# Fitting a helical minibinder to a PilZ domain protein

How does a small helical protein grip a surface where positive charges, negative charges, greasy side chains and exposed backbone lie close together? Each calls for a different partner, and burying a polar group without one is costly. That is the problem posed by this site on a PilZ domain-containing protein from Rhodocyclales. All structures and binding outcomes here are computed predictions, not measurements.

The target: MEHRLYRRRSIAISFRVYDDETGQFIGRIGDISKGGLLVYGPSRLPVDRLYRLRIDLPDDHGNPRSVKLIAKSMWSGRDTNPELFSTGFRLFELEKPDNSAALQALLSRFTVAFDEDDDH

The starting binder, 67 residues long: MNADQRLIARIAEYNPAVGRLLRQDYEEIKRRYDAAGGKSAQLRIELAALYRQMELIFSRLQAQAAQ

Folding the sequences together gives this model.
Amino acid sequence: MEHRLYRRRSIAISFRVYDDETGQFIGRIGDISKGGLLVYGPSRLPVDRLYRLRIDLPDDHGNPRSVKLIAKSMWSGRDTNPELFSTGFRLFELEKPDNSAALQALLSRFTVAFDEDDDH
Amino acid sequence: MNADQRLIARIAEYNPAVGRLLRQDYEEIKRRYDAAGGKSAQLRIELAALYRQMELIFSRLQAQAAQ
Repeated sequence: MEHRLYRRRSIAISFRVYDDETGQFIGRIGDISKGGLLVYGPSRLPVDRLYRLRIDLPDDHGNPRSVKLIAKSMWSGRDTNPELFSTGFRLFELEKPDNSAALQALLSRFTVAFDEDDDH
Repeated sequence: MNADQRLIARIAEYNPAVGRLLRQDYEEIKRRYDAAGGKSAQLRIELAALYRQMELIFSRLQAQAAQ
């Protein structure tokens, strides 16, 4: 396999997640899908609770930016790392354009951070 | 090197830019942790969460390289 001439540009972001209402650090994103988030953090969260999440997402120039999503905690438990808790969120209100755009921005940045792009 | 630095280096082998940004994030948190005398529970948890995130990043890079 040869990939010398083809480089993906990657824009890594902090992936930090906060409760937008309280400012509390919830954790770091471990996985993102079209309908959910997996987050690793310091605390077990109440299950079945609706959150307004703020997710740090610096732009391509490194300027601070964040996106906001509405999510419900579907499960929360101790991670295989005993210092951490894992929480699974289901995303809500995605029919609203601002929320859909926020999710798309997050998915785009998450993919670029790991995957190849067409040009560097 | 400690485990965090070793994992960052392995990630950098797949994607140097991602490795560099993870190293910057790690060093900032580690600096604050060391400045607190290694006694900040919150900063220790932030380092653990970062390591967990790096494990998932690495796993995905490995899976993509295998395709």

Each mutant carries substitutions in the binder and is compared with the current lead, the best design up to that point.

## Helix 3 and its neighbors

The first mutant changes valine 18 to methionine, glutamate 46 to arginine and arginine 52 to phenylalanine. Val18, in helix 2, has no consistent target contact. In helix 3, Glu46 rests on target Phe25, while Arg52 lies against target Tyr40 and Leu84 and forms a salt bridge with Asp79.

The predicted effect on binding is strongly unfavorable, and no reliable bound arrangement emerges. Losing the bridge or bringing positive charge near the target's arginines could be responsible.

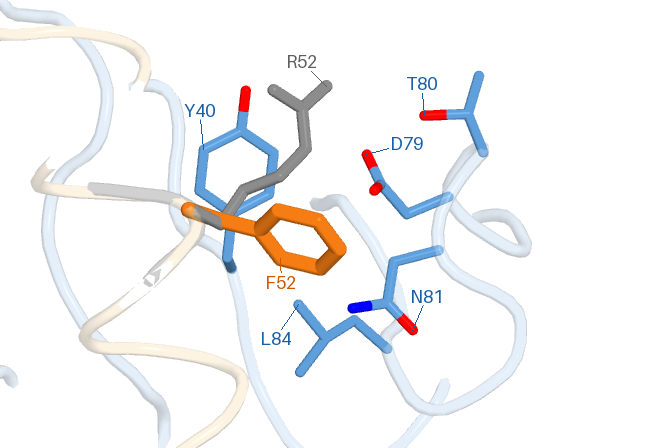
Arginine 52 to phenylalanine, overlaid on the earlier pose, with the old side chain gray, the new one orange, and target Tyr40, Asp79 and Leu84 blue. Each close-up shows one of several predicted models, with close polar atoms joined by dashes; some don't hold up in repeat predictions, and the text doesn't count them.

Next come isoleucine 45 to tyrosine and arginine 60 to glutamine, both in helix 3. Ile45 touches target Pro42 and Glu83; Arg60 pairs with target Asp31 and touches Phe110. Binding is expected to weaken. The binder's placement becomes uncertain, perhaps through crowding at 45 or the missing charge at 60.

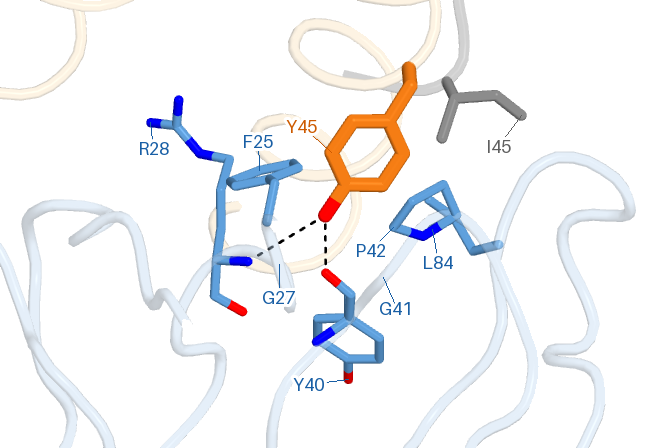
Isoleucine 45 to tyrosine, with target Phe25, Pro42 and Leu84.

Another mutant combines proline 16 to tyrosine, isoleucine 45 to serine and leucine 50 to glutamate. Pro16 has no regular partner, Ile45 meets target Pro42 and Glu83, and Leu50 leans on target Arg28. Together they sharply weaken predicted binding, leaving no dependable pose. Stripping nonpolar surface from helix 3 is a plausible cause.

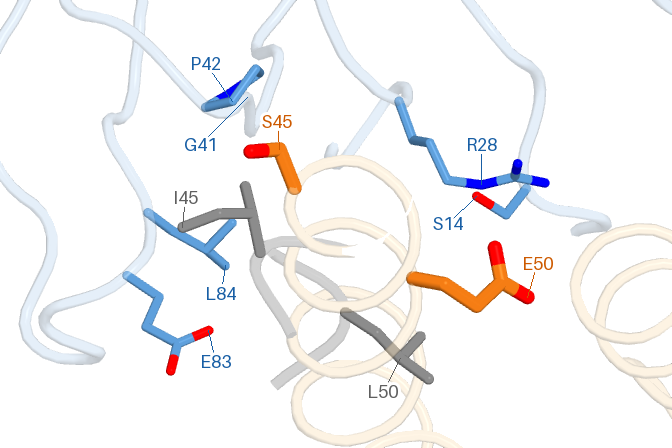
Isoleucine 45 to serine and leucine 50 to glutamate, with target Arg28, Pro42 and Glu83.

## The periphery

Asparagine 2 to threonine, in the opening loop, and alanine 17 to glutamate, in helix 2, replace residues without lasting target contacts. The computed effect is strongly favorable, and this mutant becomes the current lead.

Glu17 only grazes target Arg9. Elsewhere, binder Gln42 gains target Phe25 and binder Ile45 gains target Gly41 and Leu84, while Asp25 and Leu50 lose their contacts with target Arg16 and Arg28, respectively. Charge attraction may help, but the contacts do not clearly explain so large a gain.

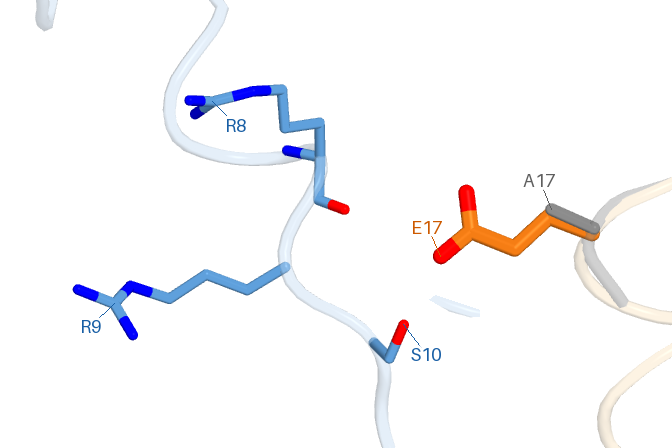
Alanine 17 to glutamate, with the old binder overlaid on the new pose beside target Arg8, Arg9 and Ser10.

## Helix 3 across the target's strands

The next substitutions are aspartate 4 to proline, glutamine 53 to phenylalanine and leucine 56 to arginine. Asp4, in helix 1, has no stable contact. Gln53 hydrogen-bonds to target Ile13's backbone and touches Gly30, while Leu56 rests on target Tyr40. Binding is predicted to strengthen, and all three carry forward.

Phe53 spreads across target Ile11, Ala12, Ile13, Ser14 and Gly30. Arg56 keeps target Tyr40, adds Leu38 and forms a salt bridge with Asp31. Broader packing and charge pairing may both contribute.

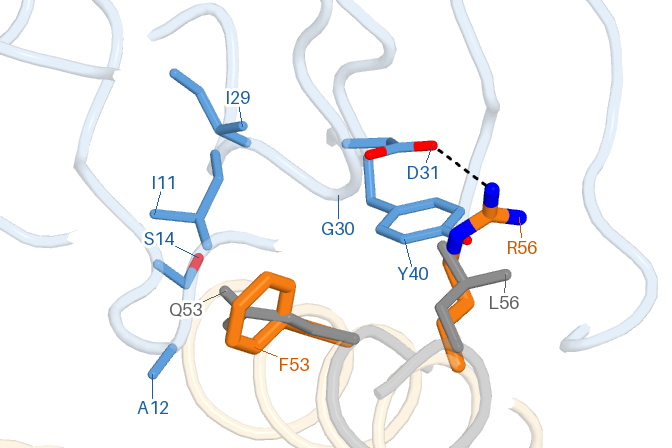
Glutamine 53 to phenylalanine and leucine 56 to arginine, with target Ile11, Gly30, Asp31 and Tyr40.

Leucine 61 to phenylalanine and glutamine 64 to aspartate alter the end of helix 3. Both original residues touch target Phe114; Gln64 also bonds to its backbone and meets target Asp115. The pair leaves modelled binding about as it is, and neither is kept. Phe61 retains the packing while Asp64 scarcely reaches the target, suggesting that the hydrogen bond is dispensable.

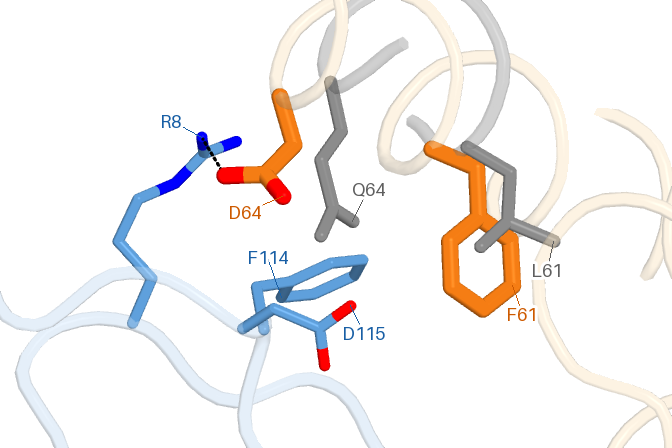
Glutamine 64 to aspartate and leucine 61 to phenylalanine, with target Phe114 and Asp115.

Alanine 48 to phenylalanine, phenylalanine 53 to asparagine and glutamine 64 to arginine replace residues lying against target Leu84, the Ile11–Ser14 stretch and Phe114, respectively. The predicted effect is unfavorable. Phe48 adds target Asn81 and Glu83, but Asn53 trades the ring's packing for a backbone bond to target Ile29, and binder Arg60 loses its salt bridge. These losses probably outweigh the gains.

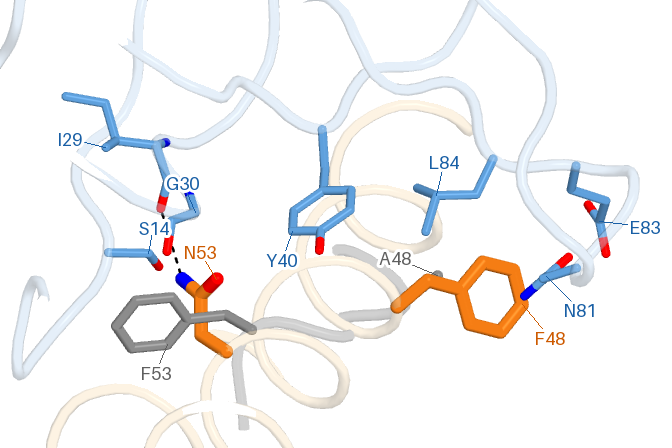
Phenylalanine 53 to asparagine and alanine 48 to phenylalanine, with target Ile29, Asn81 and Leu84.

## The arginine pair and the acidic loop

Now arginine 44 to glutamate joins glutamate 46 to leucine and isoleucine 57 to arginine. In the current lead, Arg44 pairs with target Glu83, Glu46 bridges target Arg16 and Arg28 beside Phe25, and Ile57 touches target Phe114. Binding is expected to weaken greatly.

Glu44 disengages, and Leu46 packs without salt bridges. Although Arg57 pairs with target Asp115, the binder shifts, moving Phe53 from target Ala12–Ser14 toward Phe110 and Phe114. The original charge pairs may help hold the helix in register.

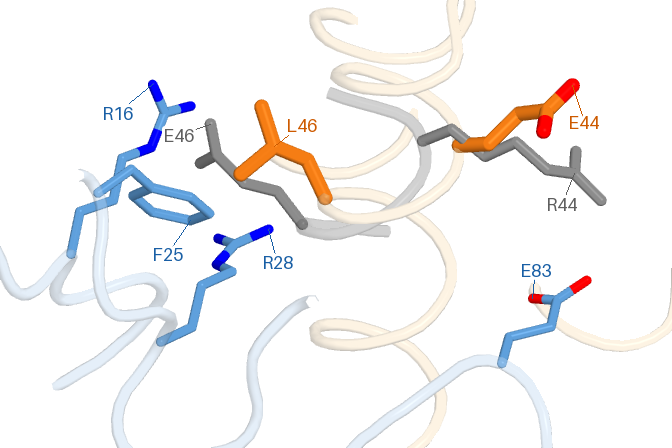
Glutamate 46 to leucine and arginine 44 to glutamate, with target Arg16, Arg28 and Glu83.

Glutamine 42 to tyrosine comes with glutamate 46 to aspartate and phenylalanine 53 to lysine. Gln42 bonds to target Tyr18 and touches Phe25, Glu46 holds the arginine pair, and Phe53 covers target Ile11–Ser14. This combination greatly weakens computed binding.

Tyr42 loses the hydrogen bond. Asp46 keeps both bridges but misses target Phe25, and Lys53 swaps the ring's contacts for target Ile13's backbone and Phe110. Preserving charge pairs apparently cannot make up for the other losses.

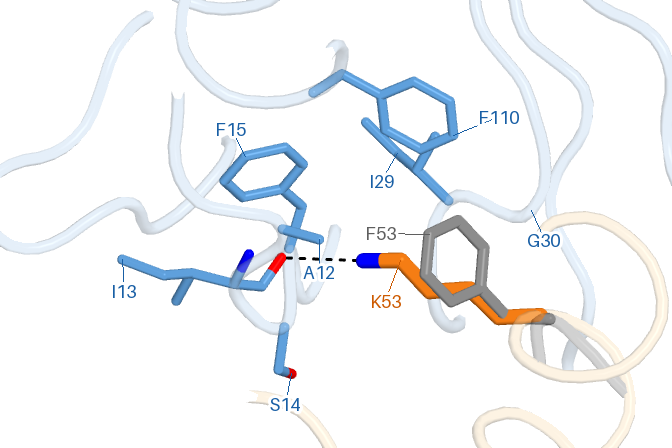
Phenylalanine 53 to lysine, with target Ile13, Gly30 and Phe110.

Leucine 21 to phenylalanine, glutamate 46 to asparagine and alanine 48 to glutamine change residues touching target Ile13, the arginine pair and Leu84, respectively. The modelled effect is strongly unfavorable. Phe21 moves to target Ile11 and Gln48 bonds to target Asn81, while Asn46 holds only target Arg28. A neutral amide is probably a poor partner for two positive charges.

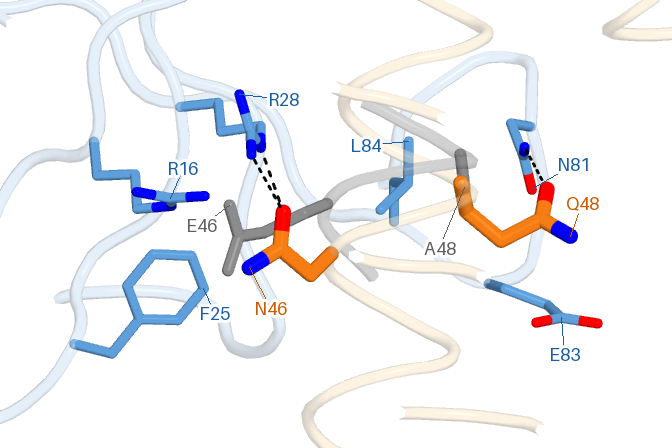
Glutamate 46 to asparagine and alanine 48 to glutamine, with target Arg16, Arg28 and Asn81.

Arginine 44 to serine, arginine 52 to tryptophan and isoleucine 57 to methionine replace the partners of target Glu83, Asp79 and Phe114, respectively. Binding is predicted to fall steeply, with no trustworthy pose to inspect. Removing both positive charges facing the acidic loop is a likely reason.

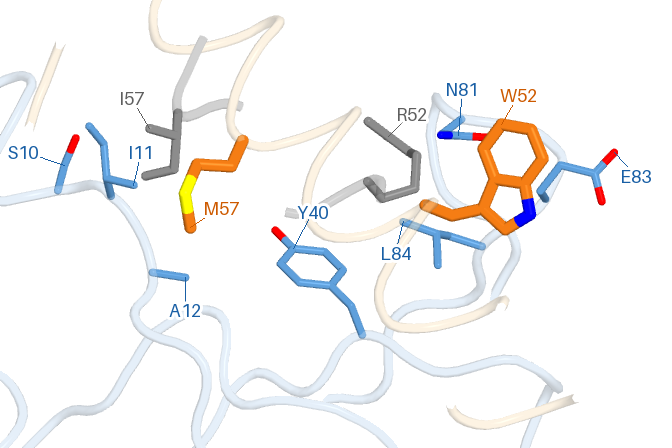
Arginine 52 to tryptophan and isoleucine 57 to methionine, with target Ala12, Tyr40 and Leu84.

## Helix 2 and the target's backbone

Alanine 3 to proline accompanies leucine 22 to asparagine and aspartate 25 to glutamine. Ala3 has no persistent contact, Leu22 brushes target Ala12, and Asp25 pairs with target Arg28. These substitutions strengthen predicted binding, and the mutant becomes the current lead.

Asn22 and Gln25 hydrogen-bond to the backbone of target Ala12 and Ser14, respectively, and binder Ile57 gains target Ala12. Satisfying exposed backbone seems to repay the lost salt bridge.

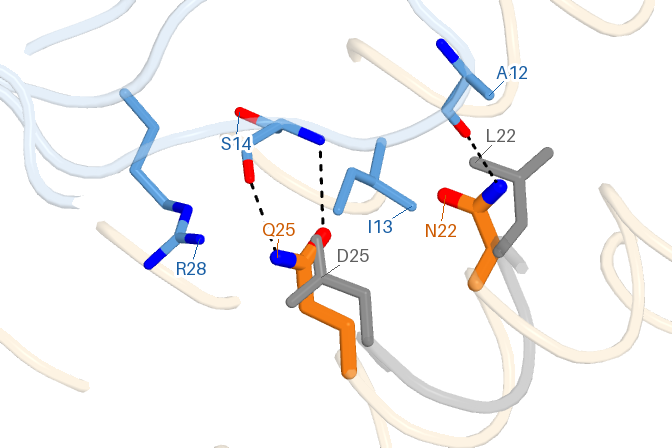
Aspartate 25 to glutamine and leucine 22 to asparagine, with target Ala12, Ser14 and Arg28.

Leucine 21 to tryptophan, asparagine 22 to isoleucine and arginine 56 to histidine follow. Leu21 touches target Ile13, Asn22 bonds to target Ala12, and Arg56 bridges target Asp31 while lying on Leu38 and Tyr40. The computed effect is unfavorable. Trp21 moves to target Ile11, Ile22 loses the backbone bond, and His56 retains only target Asp31, now through a hydrogen bond. Histidine may lack arginine's reach and charge, though any of the three could contribute.

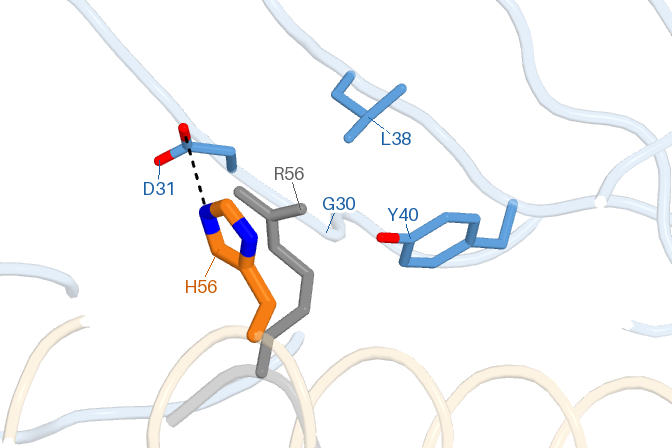
Arginine 56 to histidine, with target Asp31, Leu38 and Tyr40.

## The rim and center of the binding face

Alanine 48 to leucine and glutamate 55 to glutamine alter a residue touching target Leu84 and one with no regular partner. Binding is expected to stay about the same, and the lead stands. Leu48 adds target Glu83 while Gln55 stays unengaged, so position 48 appears to have room without rewarding extra bulk.

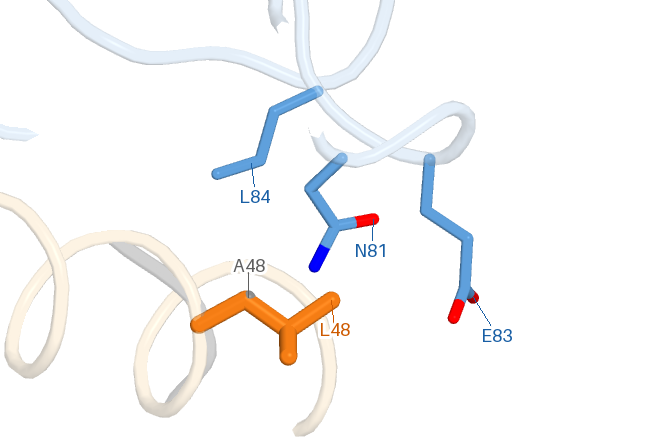
Alanine 48 to leucine, with target Asn81, Glu83 and Leu84.

Another mutant takes asparagine 22 to tyrosine, isoleucine 45 to threonine and phenylalanine 53 to glutamine. Asn22 bonds to target Ala12, Ile45 nestles among target Phe25, Gly41, Pro42 and Leu84, and Phe53 covers target Ile11–Ser14. The combination weakens modelled binding. Tyr22 and Gln53 find backbone bonds, but Thr45 loses target Leu84 and Gln53 loses target Ile11–Ile13. Reduced nonpolar packing is the likely cost.

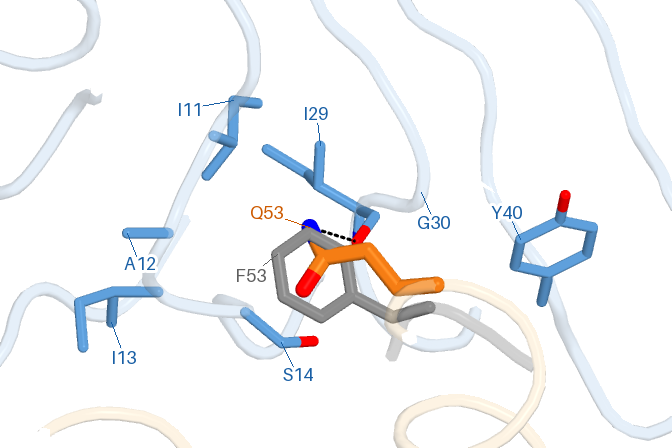
Phenylalanine 53 to glutamine, with target Ile11, Ser14, Ile29 and Gly30.

Asparagine 22 to glutamine is paired with arginine 60 to lysine. Asn22 bonds to target Ala12; Arg60 engages target Ser10, Asp31 and Phe114, close to the like-charged Arg8. The predicted effect is roughly neutral, and neither is kept. Gln22 preserves the backbone bond and Lys60 the three favorable partners, suggesting that similar chemistry suffices despite some contacts lost elsewhere.

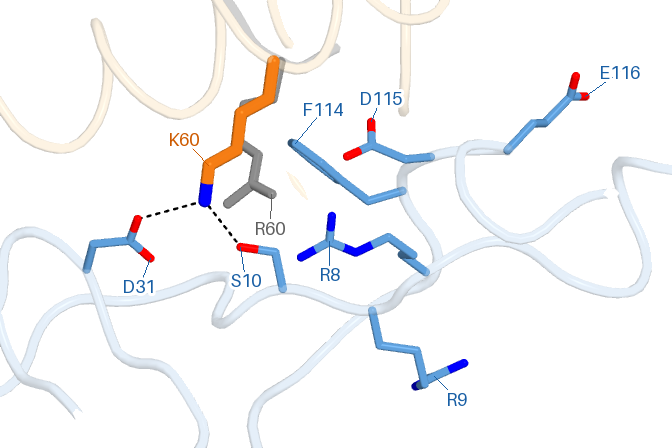
Arginine 60 to lysine, with target Arg8, Ser10, Asp31 and Phe114.

Glutamine 42 to tyrosine, isoleucine 45 to asparagine and phenylalanine 53 to tryptophan change the partners of target Tyr18, the patch around Pro42, and Ile11–Ser14, respectively. Binding is predicted to weaken. Trp53 keeps all of phenylalanine's contacts, but Asn45 holds only target Pro42, and Tyr42 switches its hydrogen bond to target Arg16. Lost packing at 45 is a plausible cause, though not an isolated one.

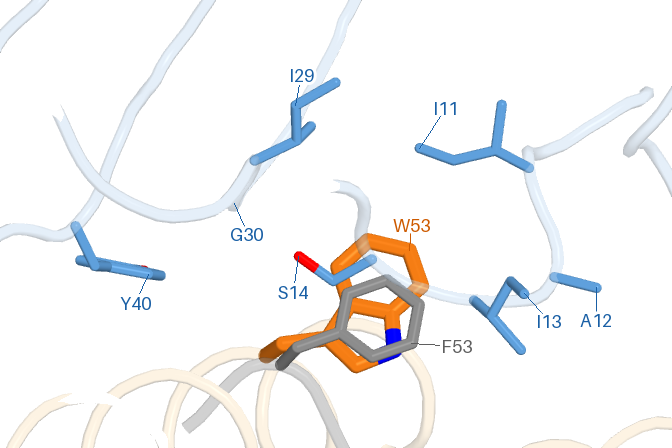
Phenylalanine 53 to tryptophan, with target Ile11, Ile13, Ser14 and Gly30.

## The whole interface

The best design overall combines Thr2, Pro3, Pro4, Glu17, Asn22, Gln25, Phe53 and Arg56, and its predicted binding is far better than that of the starting design.

Its sequence: MTPPQRLIARIAEYNPEVGRLNRQQYEEIKRRYDAAGGKSAQLRIELAALYRFMERIFSRLQAQAAQ

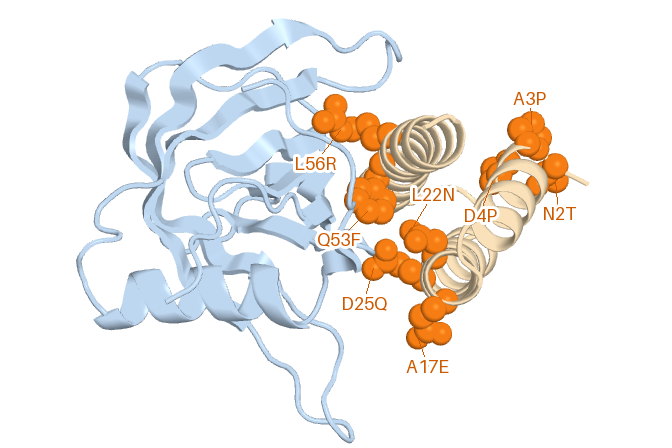
The final complex, with the target pale blue, the binder pale orange and side chains that differ from the start as orange spheres.

Because the substitutions come in groups, preferences at single positions remain inferences. The predictions favor an interface carried by helix 3, with phenylalanine at 53 over target Ile11–Ser14 and Gly30, and isoleucine at 45 among target Phe25, Pro42 and Leu84.

Around these, they favor matched charges: glutamate at 46 for target Arg16 and Arg28, arginines at 44 and 52 for target Glu83 and Asp79, and arginine at 56 plus arginine or lysine at 60 for target Asp31. On helix 2, amides at 22 and 25 suit the target's backbone. Binder Thr2 and Glu17 are worth keeping together, although their role is unclear.

Positions 48, 55, 61 and 64 appear more forgiving. What the predictions disfavor is a polar replacement at 45 or 53, a shortened, neutral or positive side chain at 46, and the loss of the arginines facing the target's acidic loop.